Scientist: The target is a DUF3892 domain-containing protein from Microbacteriaceae: MADYAVTGVTKDDDGDIVEVCGPWGKVSLVTAVQLLRIGSTFYVPLKNNRRADITEVRGTNRPYLRTNWDGTTKNNLEELDPC

The starting nanobody, numbered sequentially, is: QVQLQESGGGLVQAGGSLRLSCAASGSIYSIDVAGWYRQAPGKEREQVAGINDGGRTYYADSVKGRFTISRDNDTVYLQMNSLKPEDTAVYYCAALIRPESNPYTLTEYWGQGTQVTVSS

Backbone model:
Amino acid sequence: MADYAVTGVTKDDDGDIVEVCGPWGKVSLVTAVQLLRIGSTFYVPLKNNRRADITEVRGTNRPYLRTNWDGTTKNNLEELDPC
Amino acid sequence: QVQLQESGGGLVQAGGSLRLSCAASGSIYSIDVAGWYRQAPGKEREQVAGINDGGRTYYADSVKGRFTISRDNDTVYLQMNSLKPEDTAVYYCAALIRPESNPYTLTEYWGQGTQVTVSS
Repeated sequence: MADYAVTGVTKDDDGDIVEVCGPWGKVSLVTAVQLLRIGSTFYVPLKNNRRADITEVRGTNRPYLRTNWDGTTKNNLEELDPC
Repeated sequence: QVQLQESGGGLVQAGGSLRLSCAASGSIYSIDVAGWYRQAPGKEREQVAGINDGGRTYYADSVKGRFTISRDNDTVYLQMNSLKPEDTAVYYCAALIRPESNPYTLTEYWGQGTQVTVSS
């Protein structure tokens, strides 16, 4: 299964992430969730060869993405450059 | 360039079956993952099923055991059995494709949708 490095995000007018991208291309949030559910992985590359894995969060009317805990309260996705 | 075209939608009685097809056309290097989504009026679009290039599948809980996704080259199918009125929606095909013009990059493509109406 593919392991996608995420280096950028697209946000809508409300500031919600609607796309993620990397050297492999760009996908909508809907498709990123599909890829997670089918067994692919996404991550944000961090300094010193570390990574923050991206997970789907369910429990609202629609899913969204966040990074796993990396020792801070920061969501690494929110700080990425625009696609 | 690359296009997705759904077919096979229509009106069917509850308990019936339909088979949706999604034909990918154009200069395609590979289709890495494909899936079916649906959207009913007033609802958000939801994933119905997905399939990757290795044959791994995903199904929404609401369709497990009734729907089957499959793939033959550049065509993706959704066999829908034991249809219920709540399956009524516009069904969309979507795929991540590496076009021949840029085979190192995945590009997301969507069909225009096909209506499925299940009468009681």

Where do they meet?

Colleague: Mainly along the target's helix from Val30 to Ile38 and the neighbouring stretch from Trp24 to Ser28. The nanobody uses both its CDR loops and its framework. All structures and outcomes here are computational predictions, with no assay behind them.

Scientist: Is a variant with A34K, G35S and I51V predicted to bind more weakly than this baseline, or more strongly?

Colleague: More weakly, by prediction, with no reliable pose. In CDR1, Ala34 and Gly35 graze target Gln34, while CDR2's Ile51 grazes target Ile38. Larger CDR1 side chains may not fit, but no substitution is isolated.

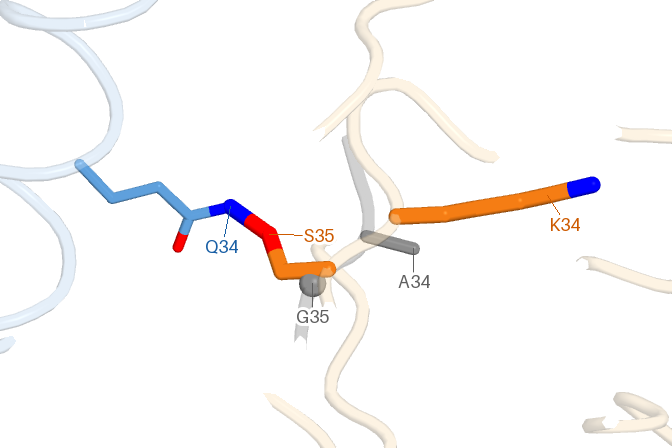
G35S and A34K near target Gln34, with old side chains gray, new ones orange and target residues blue. Each close-up shows one of several predicted models, with close polar atoms joined by dashes; the text follows the consensus of the predictions, so the two can differ.

Scientist: Is the G35R, Y58V, L96I variant an upgrade or a downgrade?

Colleague: A large predicted downgrade, without a dependable pose. Valine cannot reproduce the hydrogen bond from CDR2's Tyr58 to target Arg37, and isoleucine reshapes CDR3's contact with target Val27, Thr31 and Leu35. Arginine also adds considerable bulk where glycine had no side chain.

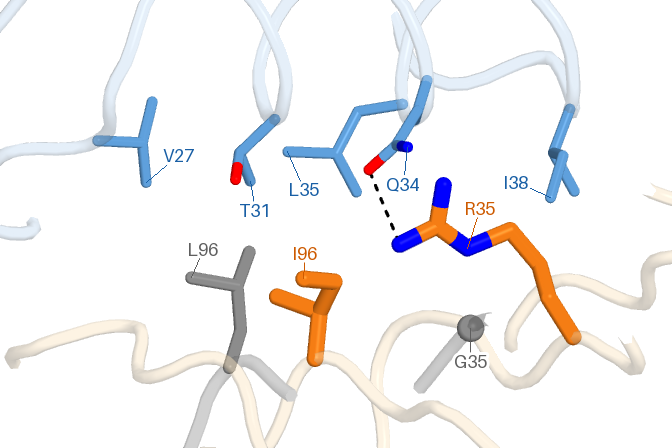
L96I and G35R with target Val27, Thr31, Gln34, Leu35 and Ile38.

Scientist: If we make N102R, Y104H and T105I in CDR3, do we lose predicted affinity?

Colleague: No, we are predicted to gain it, and this becomes the baseline. Position 102 stays clear of the target, while 104 and 105 only brush the region around target Trp24. Elsewhere, binder Val33 gains packing against target Gln34, and binder Asn52 against target Ile38, so the benefit may be indirect.

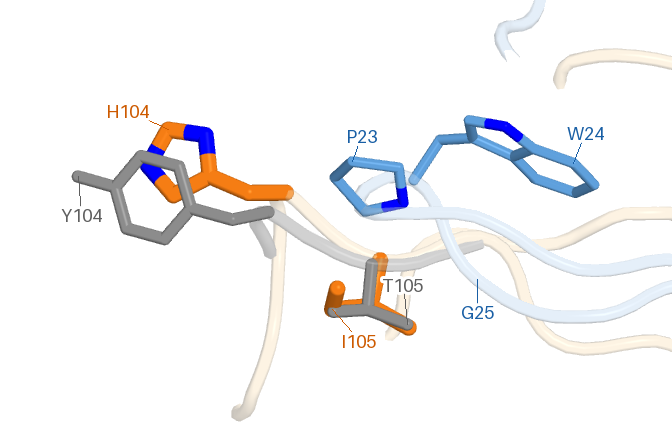
T105I and Y104H beside target Pro23, Trp24 and Gly25.

Scientist: Are A34E, L96K and E108R expected to make the binder stickier?

Colleague: No, it is predicted to be far less sticky, and the pose is uncertain. Lysine replaces a leucine lying on a largely nonpolar patch. CDR3's Glu108 accepts hydrogen bonds from target Ser28 and Thr31, a role arginine suits poorly. Either could hurt, as could the new charge at binder position 34.

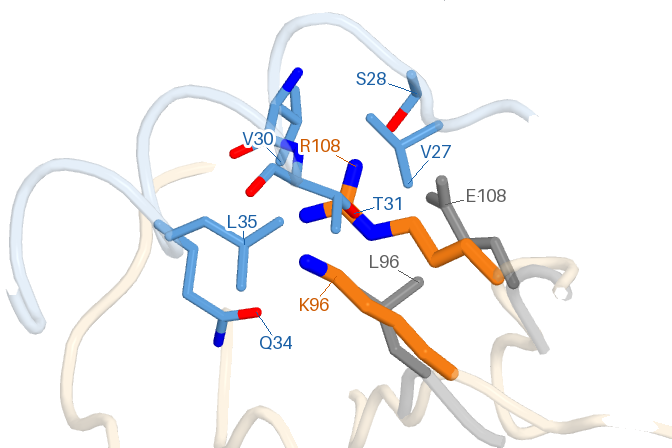
L96K and E108R overlaid on the baseline pose, near target Val27, Ser28, Thr31 and Leu35.

Scientist: Would G35N alone be expected to mature affinity?

Colleague: No, predicted affinity erodes sharply, and no convincing pose remains. Binder Gly35 only skims target Gln34, so I infer that its value lies in leaving room or preserving the local fold. That fits the serine and arginine variants too.

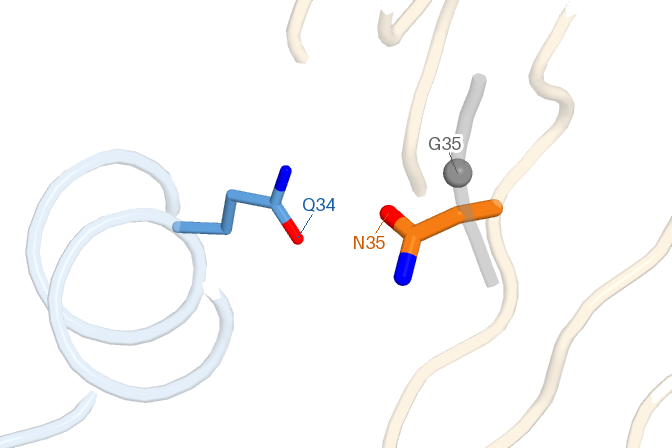
G35N beside target Gln34.

Scientist: Is the R56T, L106F, E108D variant predicted to bind more weakly or more strongly?

Colleague: More weakly, the prediction says. Thr56 in CDR2 loses arginine's hydrogen bond to the target's Ile38 backbone, and framework Tyr37 stops packing against target Gln34. Yet Asp108 keeps glutamate's hydrogen bonds, and CDR3's Phe106 adds contacts with target Trp24, Lys26 and Val27. More contacts need not mean a better design.

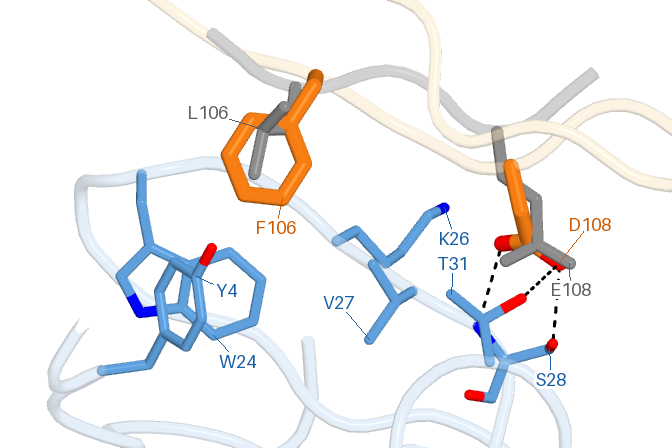
L106F and E108D with target Tyr4, Trp24, Lys26, Val27, Ser28 and Thr31.

Scientist: Is D32E, in CDR1, an upgrade or a downgrade?

Colleague: A predicted upgrade, and it is carried forward. Aspartate makes no lasting target contact, whereas glutamate hydrogen-bonds to target Tyr4. The extra methylene plausibly supplies the reach.

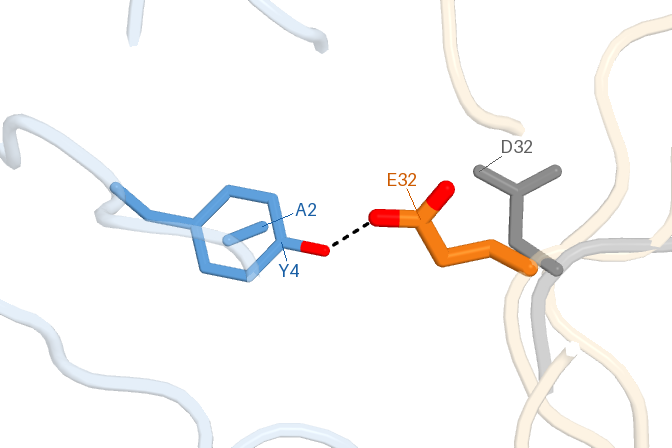
D32E near target Ala2 and Tyr4.

Scientist: Do we lose computed affinity with G35N, G50T and L96T?

Colleague: Yes, predicted affinity falls steeply, with no trustworthy pose. G35N could suffice, given its effect alone. Threonine may also crowd CDR2 position 50, beside target Gln34 and Ile38, and at 96 it offers target Val27 less nonpolar surface.

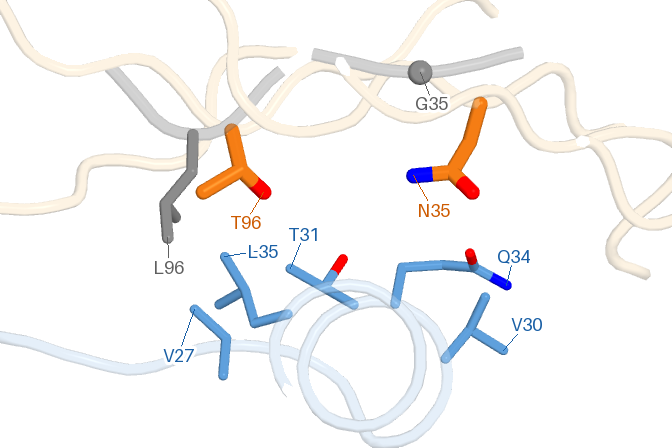
L96T and G35N with target Val27, Val30, Thr31, Gln34 and Leu35.

Scientist: Are R56G, T57N and Y58D in CDR2 expected to make it stickier?

Colleague: No, it is modelled as less sticky. Gly56 gives up packing on target Met1 and Ile38, along with the hydrogen bond, while Asn57 remains peripheral. Asp58 touches target Arg37 but loses tyrosine's hydrogen bond and forms no salt bridge, despite the opposite charges.

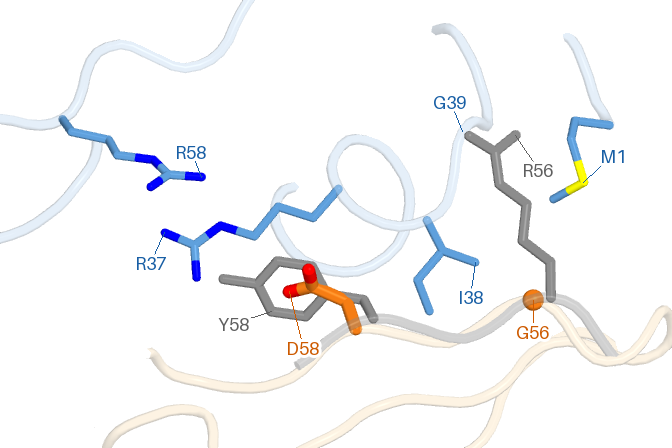
Y58D and R56G with target Met1, Arg37, Ile38, Gly39 and Arg58.

Scientist: Would L96Y with I105V be expected to mature affinity?

Colleague: No, the pair is predicted to erode it severely, leaving the pose unresolved. Valine merely trims a marginal contact near target Trp24. I suspect tyrosine more, since its ring must fit where leucine meets target Val27 and Thr31.

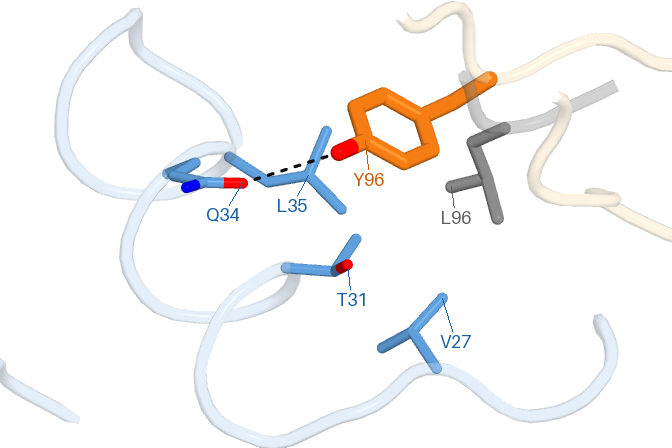
L96Y with target Val27, Thr31, Gln34 and Leu35.

Scientist: Is the A34T, I105N variant expected to bind more weakly or more strongly?

Colleague: More weakly, as modelled. Both positions keep their faint contacts, 34 with target Gln34 and 105 with target Pro23 to Gly25. Binder Tyr37 loses its packing on target Gln34, but the contacts don't reveal which substitution is responsible.

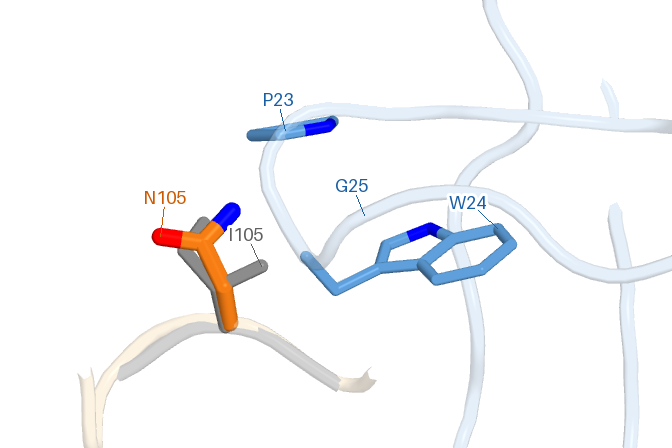
I105N beside target Pro23, Trp24 and Gly25.

Scientist: Is the V33Y, R56Q, L96I variant an upgrade or a downgrade?

Colleague: A predicted downgrade. CDR1's Tyr33 covers more of the helix and hydrogen-bonds to target Gln34, while Ile96 retains leucine's contacts. However, Gln56 loses arginine's packing and hydrogen bond, and binder Glu32 lets go of target Tyr4. Those losses may outweigh the gains.

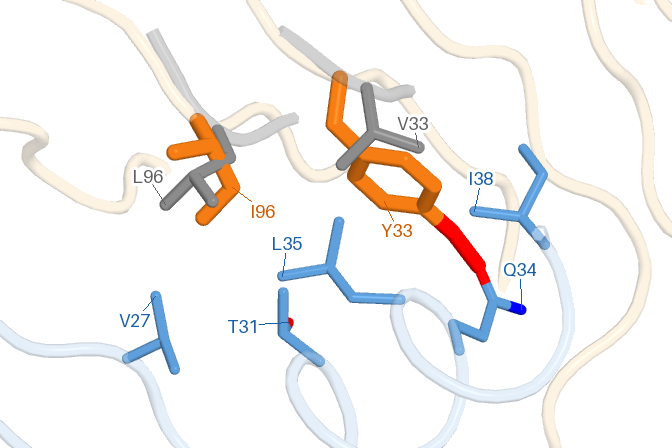
V33Y and L96I with target Val27, Thr31, Gln34, Leu35 and Ile38.

Scientist: Do we lose modelled affinity with Y29F?

Colleague: No, predicted affinity is about the same, and the baseline stands. Neither ring makes steady target contact from this CDR1 position, so the hydroxyl seems dispensable.

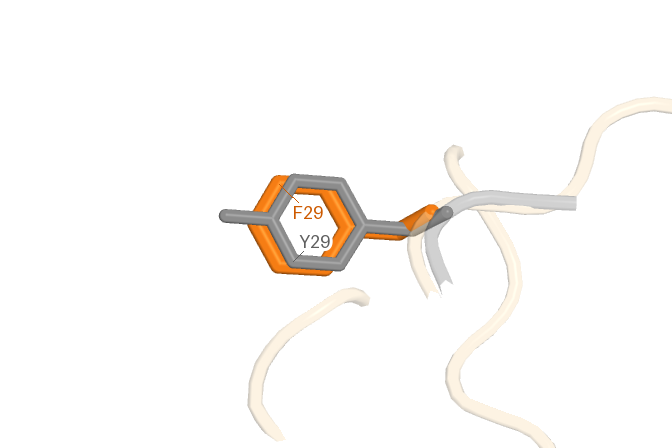
Y29F, with no target residue near enough to draw.

Scientist: Are P99L and E100R in CDR3 expected to make it stickier?

Colleague: Yes, it is predicted to be stickier, and both join the baseline. Neither position holds a target contact before or after, so contacts don't explain it. Loop flexibility or overall charge might.

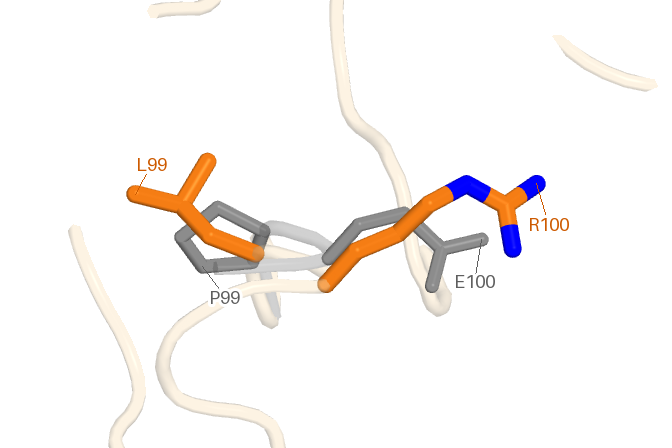
P99L and E100R, with no target residue near enough to draw.

Scientist: Would T57S be expected to mature affinity?

Colleague: No, predicted affinity stays roughly flat, so threonine stays. Both residues just graze target Ile38, suggesting that the methyl group contributes little.

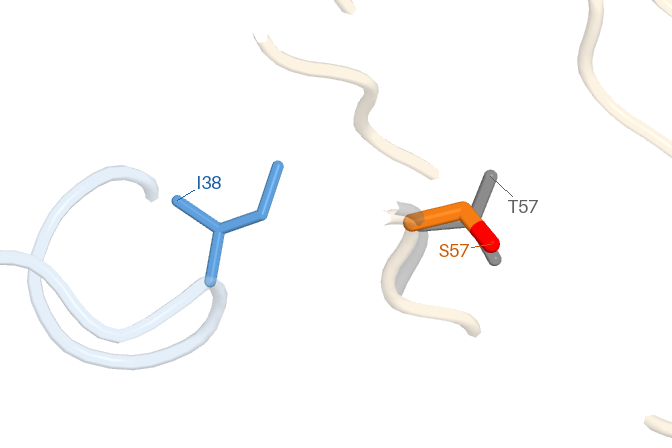
T57S beside target Ile38.

Scientist: Is the I51D, I105Y, E108Y variant predicted to bind more weakly or more strongly?

Colleague: Far more weakly, by prediction, with no credible pose. Tyr108 removes the carboxylate that engages target Ser28 and Thr31, and Tyr105 enlarges a residue now resting on target Trp24. Asp51 puts charge at a position usually buried in nanobodies. Any could contribute.

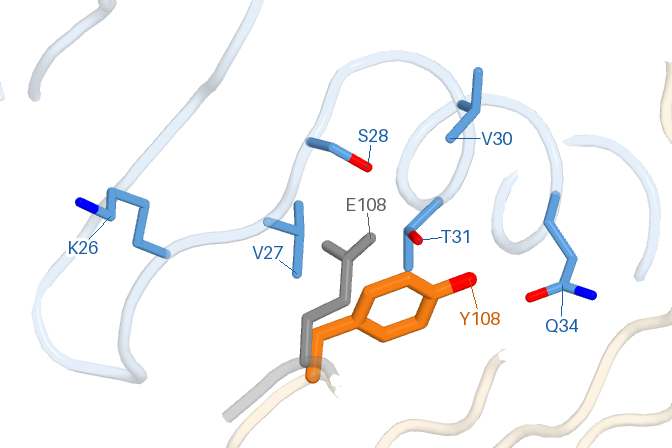
E108Y overlaid on the baseline pose, near target Lys26, Val27, Ser28 and Thr31.

Scientist: Is the E32P, T57H, Y58A variant an upgrade or a downgrade?

Colleague: A predicted upgrade, giving a new baseline. Pro32 forfeits the hydrogen bond to target Tyr4, and His57 stays peripheral. Ala58 loses the bond to target Arg37 but packs against it and Ile38. Meanwhile, binder Gln47 and the backbones of binder Ala49 and Gly50 gain hydrogen bonds to target Gln34, though binder Val33 and Tyr37 each lose a contact. Removing the ring may let the helix settle closer, but the substitutions aren't separated.

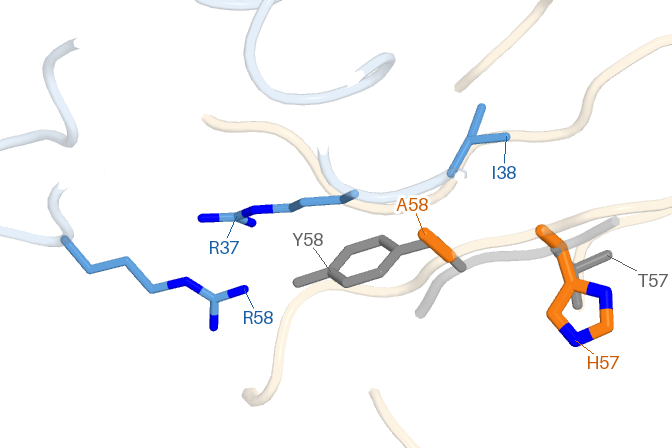
Y58A and T57H with target Arg37, Ile38 and Arg58.

Scientist: Do we lose computed affinity with I105W and L106N?

Colleague: Yes, predicted affinity falls. Trp105 packs on target Pro23 to Gly25, and Asn106 keeps the backbone bond to target Trp24 while adding another. But leucine's packing on target Tyr4 disappears, as do binder Gly50's bond to target Gln34 and binder Asp61's salt bridge to target Arg58. The loop's gains may come at the expense of the wider fit.

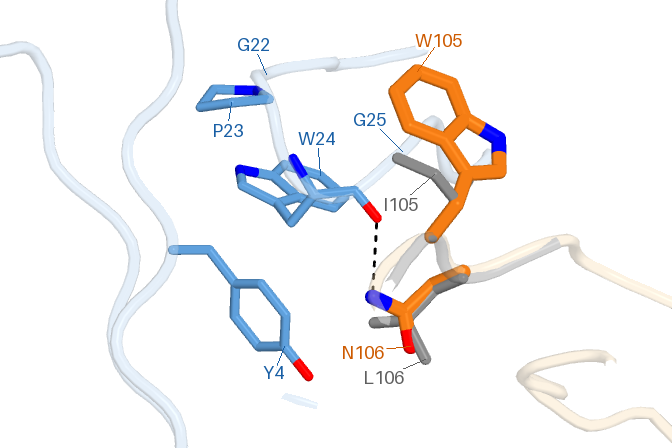
L106N and I105W with target Tyr4, Gly22, Pro23, Trp24 and Gly25.

Scientist: Which design comes out best overall?

Colleague: The one carrying D32P, T57H, Y58A, P99L, E100R, N102R, Y104H and T105I. It has a confident modelled interface and is predicted to bind far better than the start.

Its sequence is: QVQLQESGGGLVQAGGSLRLSCAASGSIYSIPVAGWYRQAPGKEREQVAGINDGGRHAYADSVKGRFTISRDNDTVYLQMNSLKPEDTAVYYCAALIRLRSRPHILTEYWGQGTQVTVSS

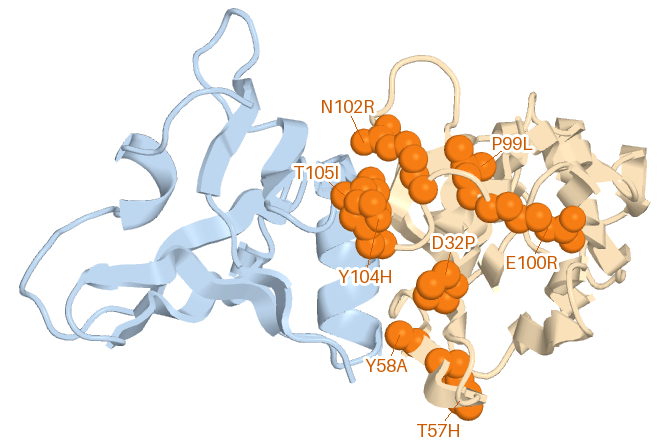
The final complex, with the target pale blue, the binder pale orange and side chains that differ from the start as orange spheres.

Scientist: So what does this target want from a binder?

Colleague: The predictions favor nonpolar side chains along its helix: binder Val33 on target Leu35, binder Leu96 on target Val27, Thr31 and Leu35, and binder Tyr37 and Trp110 on target Val30. Beside the helix, binder Leu106 covers target Tyr4 and pairs its backbone with target Trp24.

They also favor well-placed polar partners. Binder Glu108 serves target Ser28 and Thr31, binder Arg56 reaches the target's Ile38 backbone, and binder Gln47, Ala49 and Gly50 surround target Gln34. Binder Glu44 and Asp61 form salt bridges with target Arg62 and Arg58, respectively. A small residue can serve at binder position 58.

The clearest thing to avoid is replacing binder Gly35. Variants that enlarge Ala34, replace Arg56, put polar or aromatic residues at 96, or remove the acid at 108 also fare worse, though always alongside other substitutions.